Fitting a nanobody to an R3H domain-containing protein

This site asks a binder to cover aromatic side chains while accommodating charges of both signs and several glycines, which offer little but backbone. It lies across strands and loops of an R3H domain-containing protein from Candidatus Woykebacteria. All structures and binding effects described here are computed predictions, not measurements.

Target sequence: MAAEKPNEKIEKEAQDLIAELIKMLGIEAKAQVTVSSELIKIDIDGQDLGLLIGRRGENIESLQLLLGLILNKKLSGDTWQPVLIDVGGWRKAQEESLRSLVERQVAKLSAGRGWVELPPMPPAQRRVVHVLVSEHKGLESESTGEEPNRFVVIKSVGKG

Starting nanobody: QVQLQESGGGSVQAGGSLKLSCAASGRTFSNYDMGWFRQAPGQDREFVATISARGVTFYADSVKGRFTISRDNAKNTGYLQMNSLKPEDTAVYYCAALTESGGIGPEDYEYWGQGTQVTVSS

Predicted complex (target, then binder):
């Protein structure tokens, strides 16, 4: 038998872990694991997935951290591979929610406000906001403050 | 609700410095944005600077690089450090407060102090 490649070993370990979690939770769901040099992605689809997501995604975030620790402990590499869990397209819906927030706040600048401050949010969400703001000609954005209270400021280029 | 009192005004020669203070009472200052406006005789009230409750600062182009706004929430006090003063800076300076961020017009601000005179002679 040929030895498994490292990505195939990680994929199998992740598949087994998430399958056991799904079984212990009593959820009817399927998981698809995809491993790349940059991350371990777990796509979950099925029924009654709200418990996996949690309020504002805190259960997914906790699971991603936990699975990341378990899987990376089994690796001999020097590089952390983050785990990303997507449940029933929840991440796409979250990104659309951030787009709506950005559009509402940007409208305040057109109405005469000098700048707008978004609510504090995690780094991944702030990156999405920065990308969305970059789609607007004449606007700039900056993260400021300290975690967990770090937030994005949006203003017109060259103002203030 | 919130009462504001400016101090630190006075007369100074061009090139000089002054530091204005805005003492807030009646409510916790830390929840408010604080702004400075000024009004010369016969002129409309002009935006000078603002500092948000979270510490974001925004300046009018005419004072950028010369004025610094700051706040000390423990003392419920805001400050405007004015350096490199010019005769054009002569005005009554007003402290103002707002519960919503981003205000740069006088109409955006809810609470106002009585004003303090700054006179810069050539």
């Amino acid at each position: 038998m040929a030895a498994e490649k490292p990505n195939e070993k990680i994929e199998k370990e992740a598949q087994d872990l998430i399958a056991e979690l799904i079984k212990m939770l009593g959820i009817e769901a399927k998981a698809q694991v995809t491993v790349s040099s940059e991350l371990i992605k777990i796509d979950i689809d099925g029924q009654d997935l709200g418990l996996l997501i949690g309020r504002r995604g805190e259960n997914i975030e906790s699971l991603q951290l936990l699975l990341g620790l378990i899987l990376n402990k089994k690796l001999s590499g020097d590089t952390w591979q983050p785990v990303l869990i997507d449940v029933g397209g929840w991440r796409k819906a979250q990104e659309e929610s951030l787009r709506s927030l950005v559009e509402r706040q940007v409208a305040k600048l057109s109405a005469g406000r000098g700048w707008v401050e978004l609510p504090p949010m995690p780094p991944a969400q702030r990156r999405v906001v920065h990308v969305l703001v970059s789609e607007h000609k004449g606007l700039e954005s900056e993260s400021t403050g300290e975690e967990p209270n770090r937030f994005v400021v949006i203003k017109s280029v060259g103002k203030g | 609700q919130v009462q504001l009192q400016e101090s630190g005004g006075g007369s100074v020669q061009a090139g000089g410095s002054l530091k204005l203070s805005c003492a807030a009472s009646g409510r916790t200052f830390s929840n408010y944005d604080m702004g400075w406006f000024r009004q010369a005789p016969g002129q409309d009230r002009e935006f000078v600077a603002t500092i948000s409750a979270r510490g974001v600062t925004f300046y009018a182009d005419s004072v950028k690089g010369r004025f610094t706004i700051s706040r000390d929430n423990a003392k419920n006090t805001g400050y405007l450090q004015m350096n490199s003063l010019k005769p054009e800076d002569t005005a009554v300076y007003y402290c103002a407060a707002l519960t919503e961020s981003g205000g740069i017009g006088p109409e955006d601000y809810e609470y106002w102090g009585q004003g303090t005179q700054v006179t810069v002679s050539s």

Numbering is sequential along each chain and follows no antibody scheme. In the starting model, our first running best, the binder's CDR2 residues Thr50, Val56 and Phe58 gather around target Trp115, while Ser52 and Arg54 engage target Glu117. CDR3 meets target Arg113 and Gly114.

The first candidate carries I104S, and its predicted affinity falls below the running best's. Ile104 in CDR3 rests against target Gly114, and a small, polar serine probably covers that backbone less well, though the variant cannot be placed reliably.

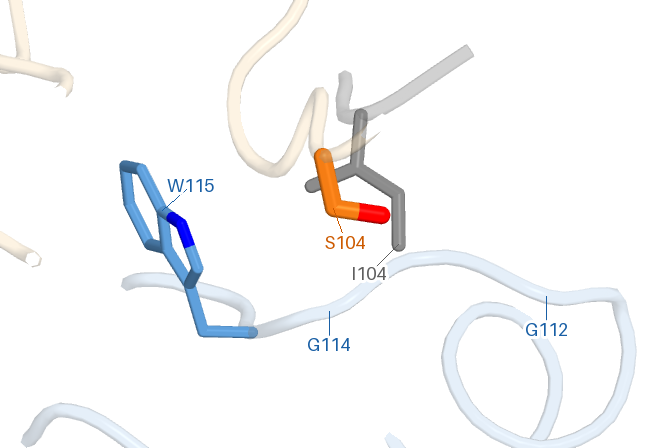
I104S near target Gly112, Gly114 and Trp115, with the old side chain gray, the new one orange and target residues blue. Dashes in these pictures mark polar contacts in a single prediction; the text counts only contacts that most of the models share.

D33Y/T50M pushes predicted binding sharply downward. Asp33 in CDR1 only grazes target Trp115, while Thr50 packs against it. Two larger side chains may crowd the indole, but there is no dependable pose, and neither edit can be blamed alone.

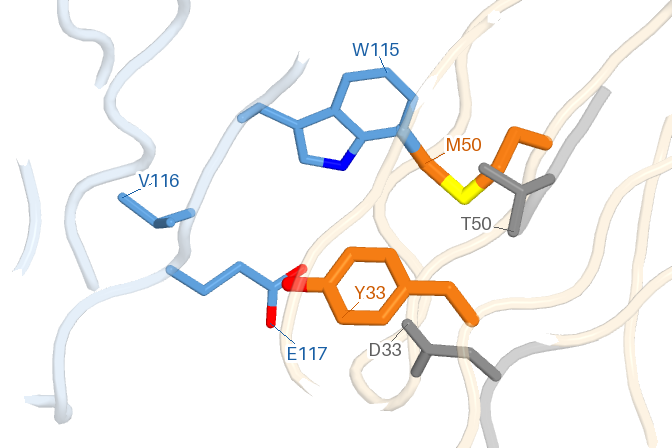
D33Y/T50M beside target Trp115, Val116 and Glu117.

Swap in F58W and the nanobody ends up a weaker binder in the model. Phe58 lies against target Gly114, Trp115, Lys159 and Gly160. Tryptophan's placement is uncertain, but it may be too bulky for that niche.

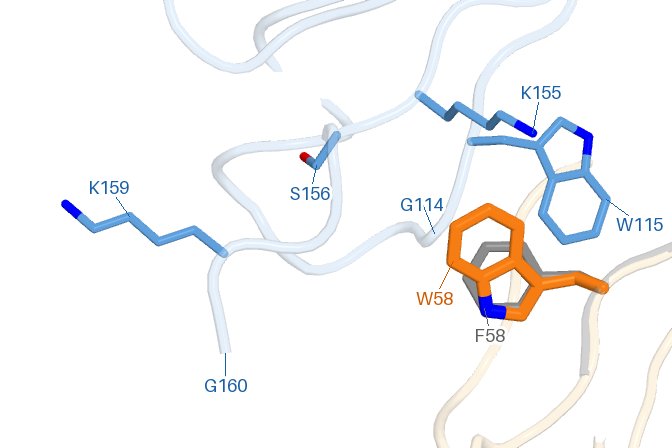
F58W among target Gly114, Trp115, Lys155, Lys159 and Gly160.

Should F58L be adopted, the target is expected to be held more weakly. Leucine stays hydrophobic but gives up the flat ring, so shape plausibly matters here, although no trustworthy pose confirms it.

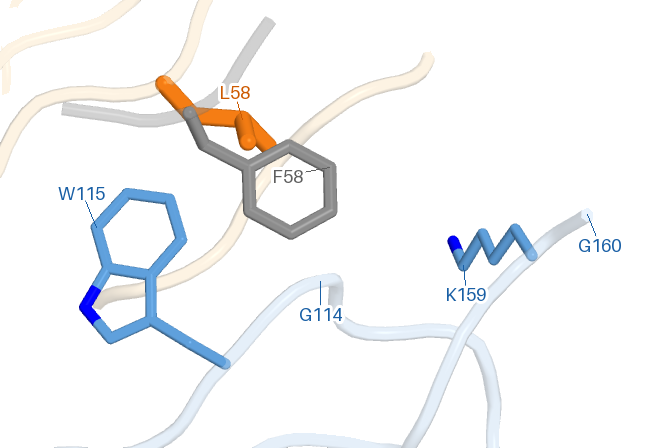
F58L with target Gly114, Trp115, Lys159 and Gly160.

In silico, the F58Y variant's affinity declines relative to the running best. Its geometry is unsettled, but since tyrosine adds only a hydroxyl, I suspect the niche beside target Trp115 lacks room or a partner for that group.

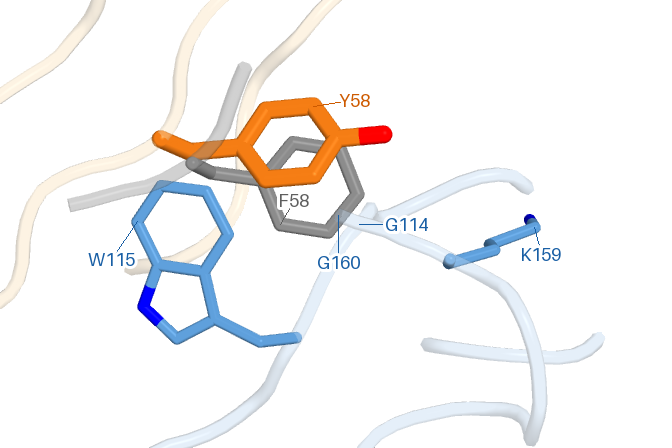
F58Y next to target Gly114, Trp115, Lys159 and Gly160.

Set against the running best, F58Y/I104T is predicted to bind worse. Both edits add polarity where the binder touches target Gly114. The new contacts are unclear, and because tyrosine already loses alone, we learn little about threonine.

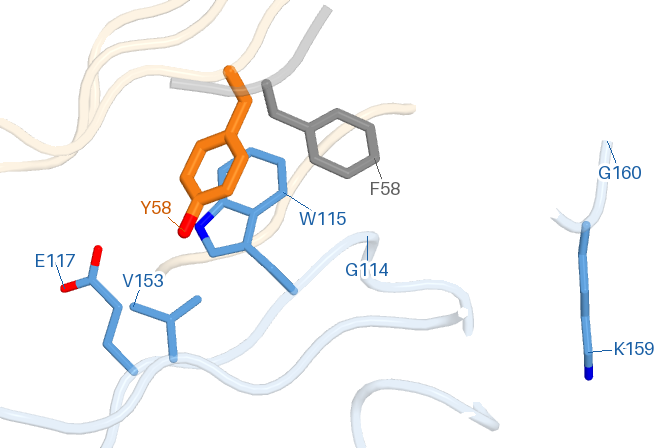
The F58Y edit of this pair, with target Gly114, Trp115, Glu117, Val153, Lys159 and Gly160.

With F58N on the binder, computed affinity decreases. The model gives no firm placement, but a short amide presumably cannot replace the phenyl ring's broad contact with target Trp115 and the chain's end.

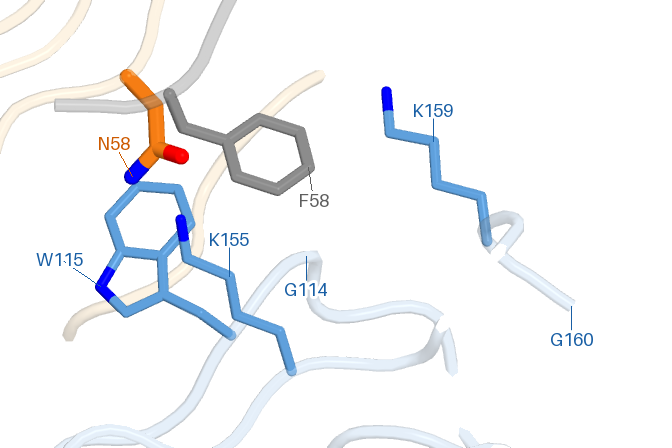
F58N amid target Gly114, Trp115, Lys155, Lys159 and Gly160.

S52A moves modelled binding downward. Ser52 in CDR2 hydrogen-bonds to target Glu117, and alanine has no hydroxyl to offer. Losing that bond is the likely cost, though the variant's pose remains undetermined.

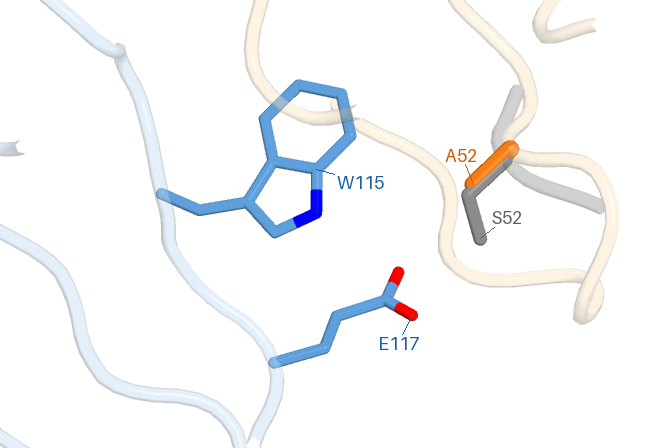
S52A beside target Trp115 and Glu117.

Put in Y59W and the prediction is a stronger binder. Tyr59 in CDR2 hardly reaches target Gly160, whereas Trp59 makes a backbone-to-backbone hydrogen bond with it. The indole therefore probably acts indirectly, perhaps by settling the local main chain. This candidate becomes the running best.

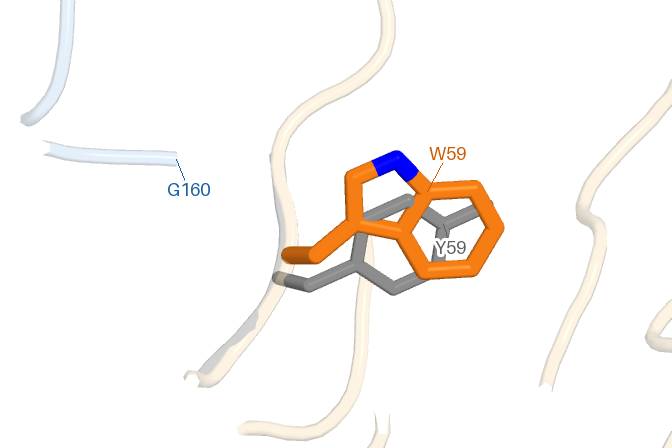
Y59W near target Gly160.

If G103H is added, the target is predicted to be held more tightly. Gly103 in CDR3 only brushes target Arg113 and Trp115, while histidine both lies against Arg113 and hydrogen-bonds to it. A neutral imidazole suits arginine, offering a flat face and an acceptor nitrogen. In the binder's framework, Asp61 also gains a salt bridge to target Lys159, and Lys64 regains its starting contact with target Gly160. G103H is carried forward with Y59W.

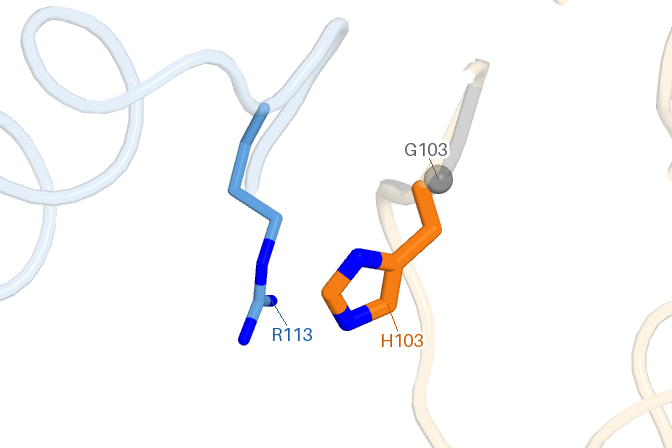
G103H beside target Arg113.

The H103W variant's computed affinity declines steeply from the running best. Tryptophan contacts target Gly112 and Arg113 but loses the hydrogen bond to the arginine. Binder Ile104 shifts from target Gly114 to Gly112, where it packs and forms a backbone hydrogen bond, and binder Lys64 leaves target Gly160. The new contacts apparently do not repay the losses.

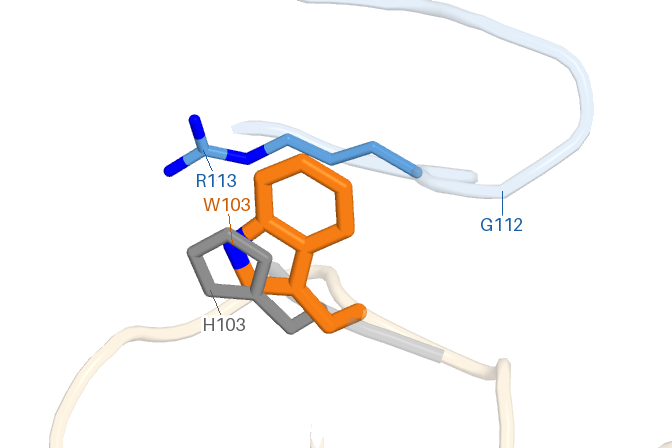
H103W with target Gly112 and Arg113.

Compared with the running best, H103F is judged by the model to bind far worse. Phenylalanine still touches target Arg113 but cannot hydrogen-bond through its ring, and binder Glu100 stops packing against that arginine. Together with the tryptophan result, this suggests that histidine's polar chemistry matters beyond its aromatic shape.

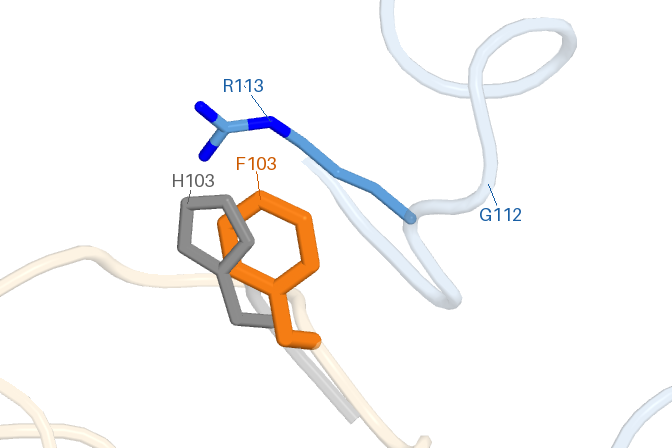
H103F with target Gly112 and Arg113.

With S52H/H103S on the binder, predicted affinity is greatly decreased. The pair replaces hydrogen-bonding partners of both target Glu117 and Arg113. Histidine may be too large at the first position and serine too short at the second, but no reliable pose emerges and the effects cannot be separated.

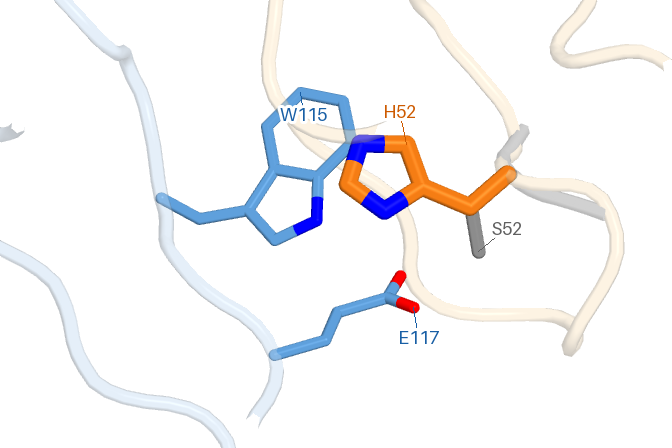
S52H near target Trp115 and Glu117, with the variant laid onto the earlier design's pose.

F58L, now on the Y59W/G103H background, drives predicted binding far down. Here Phe58 touches target Gly114, Trp115, Lys155, Lys159 and Gly160, of which leucine keeps only Trp115 and Gly160. Binder Ser52 gains contact with Trp115, but binder Asp61 loses its salt bridge to Lys159. The ring seems to help hold the target's tail in place.

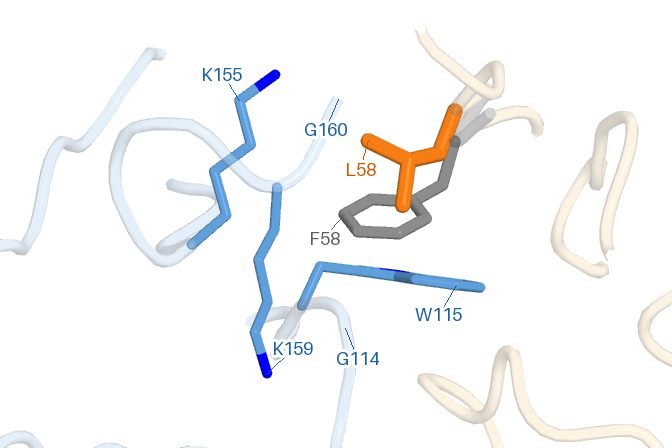
F58L among target Gly114, Trp115, Lys155, Lys159 and Gly160.

Swap in R54T and the modelled nanobody ends up a much weaker binder. Arg54 in CDR2 forms a salt bridge with target Glu117, hydrogen-bonds to the backbone of target Leu118 and leans on target Phe151. Threonine cannot be positioned with confidence, but it lacks the charge and probably the reach for those jobs.

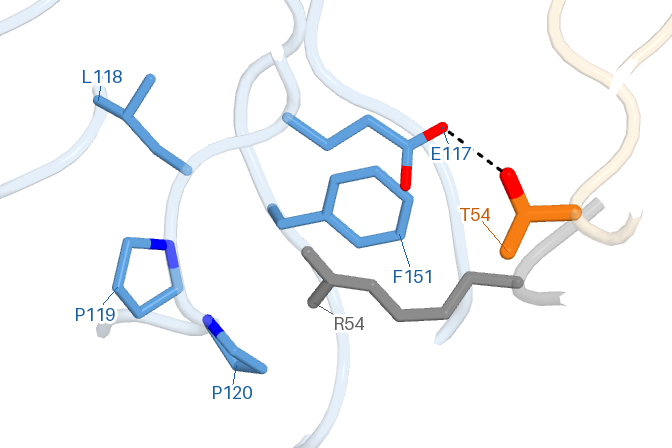
R54T near target Glu117, Leu118, Pro119, Pro120 and Phe151.

Should T50A/L98I be adopted, a tighter hold on the target is expected. Ala50 in CDR2 keeps threonine's contact with target Trp115, and binder Ser52 now packs there too. Residue 98 in CDR3 has no persistent target contact before or after. Alanine may let the indole sit closer, or isoleucine may shape the loop from within, but neither is tested alone. Both edits join the running best.

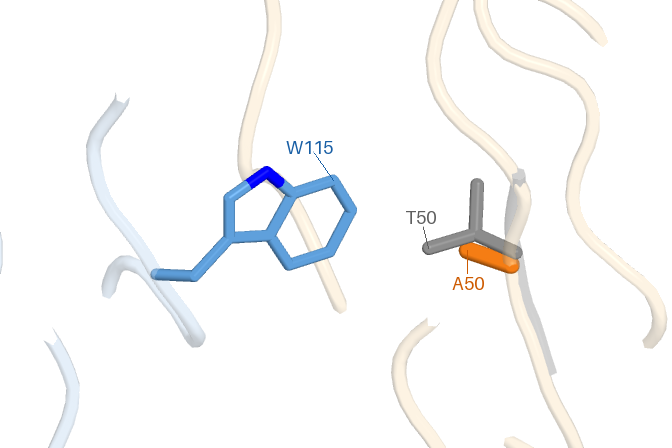
T50A beside target Trp115.

In silico, F58N on this updated background lowers affinity. Asparagine hydrogen-bonds to the backbone of target Gly114 and still touches Trp115, but gives up the ring's contacts with target Lys155, Lys159 and Gly160. The binder also loses Asp61's salt bridge to Lys159 and His103's hydrogen bond to target Arg113. The new polar contact appears to be poor compensation.

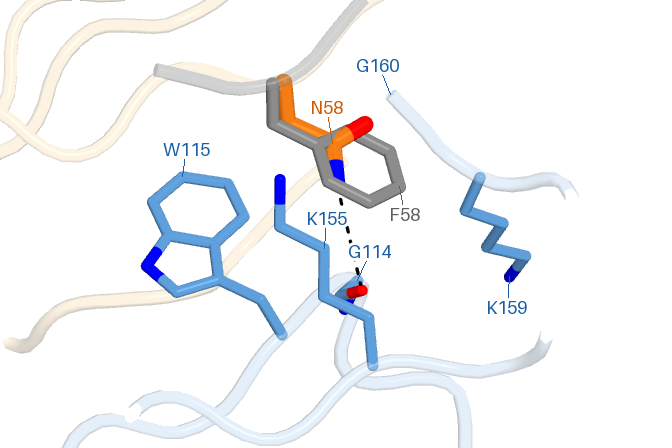
F58N with target Gly114, Trp115, Lys155, Lys159 and Gly160.

The best design overall is T50A/Y59W/L98I/G103H. It is predicted to bind far better than the start, and its interface is modelled with confidence.

Final nanobody: QVQLQESGGGSVQAGGSLKLSCAASGRTFSNYDMGWFRQAPGQDREFVAAISARGVTFWADSVKGRFTISRDNAKNTGYLQMNSLKPEDTAVYYCAAITESGHIGPEDYEYWGQGTQVTVSS

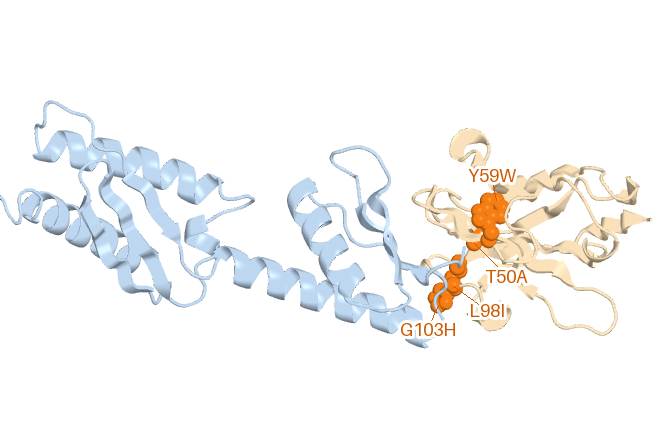
The whole final complex, with the target pale blue, the binder pale orange and side chains that differ from the start as orange spheres.

The predictions favor a binder that fits closely around target Trp115 and supplies polar partners on either side of it. In CDR2, that means phenylalanine at 58, which outperforms every replacement tried, with serine at 52 and arginine at 54 facing target Glu117. Binder Val56 adds hydrophobic contact, though it is never varied. Tryptophan is preferred to tyrosine at 59, near the target's tail, which framework Asp61 and Lys64 also engage. Alanine at 50 and isoleucine at 98 are favored as a pair.

In CDR3, the models favor histidine at 103, joining Glu100 around target Arg113, and isoleucine at 104 over target Gly114, while binder residues 101 and 102 hold that loop through their backbone. They argue against tryptophan or phenylalanine at 103, serine at 104, enlarging 33 and 50 together, and removing the hydroxyl or positive charge that meets target Glu117.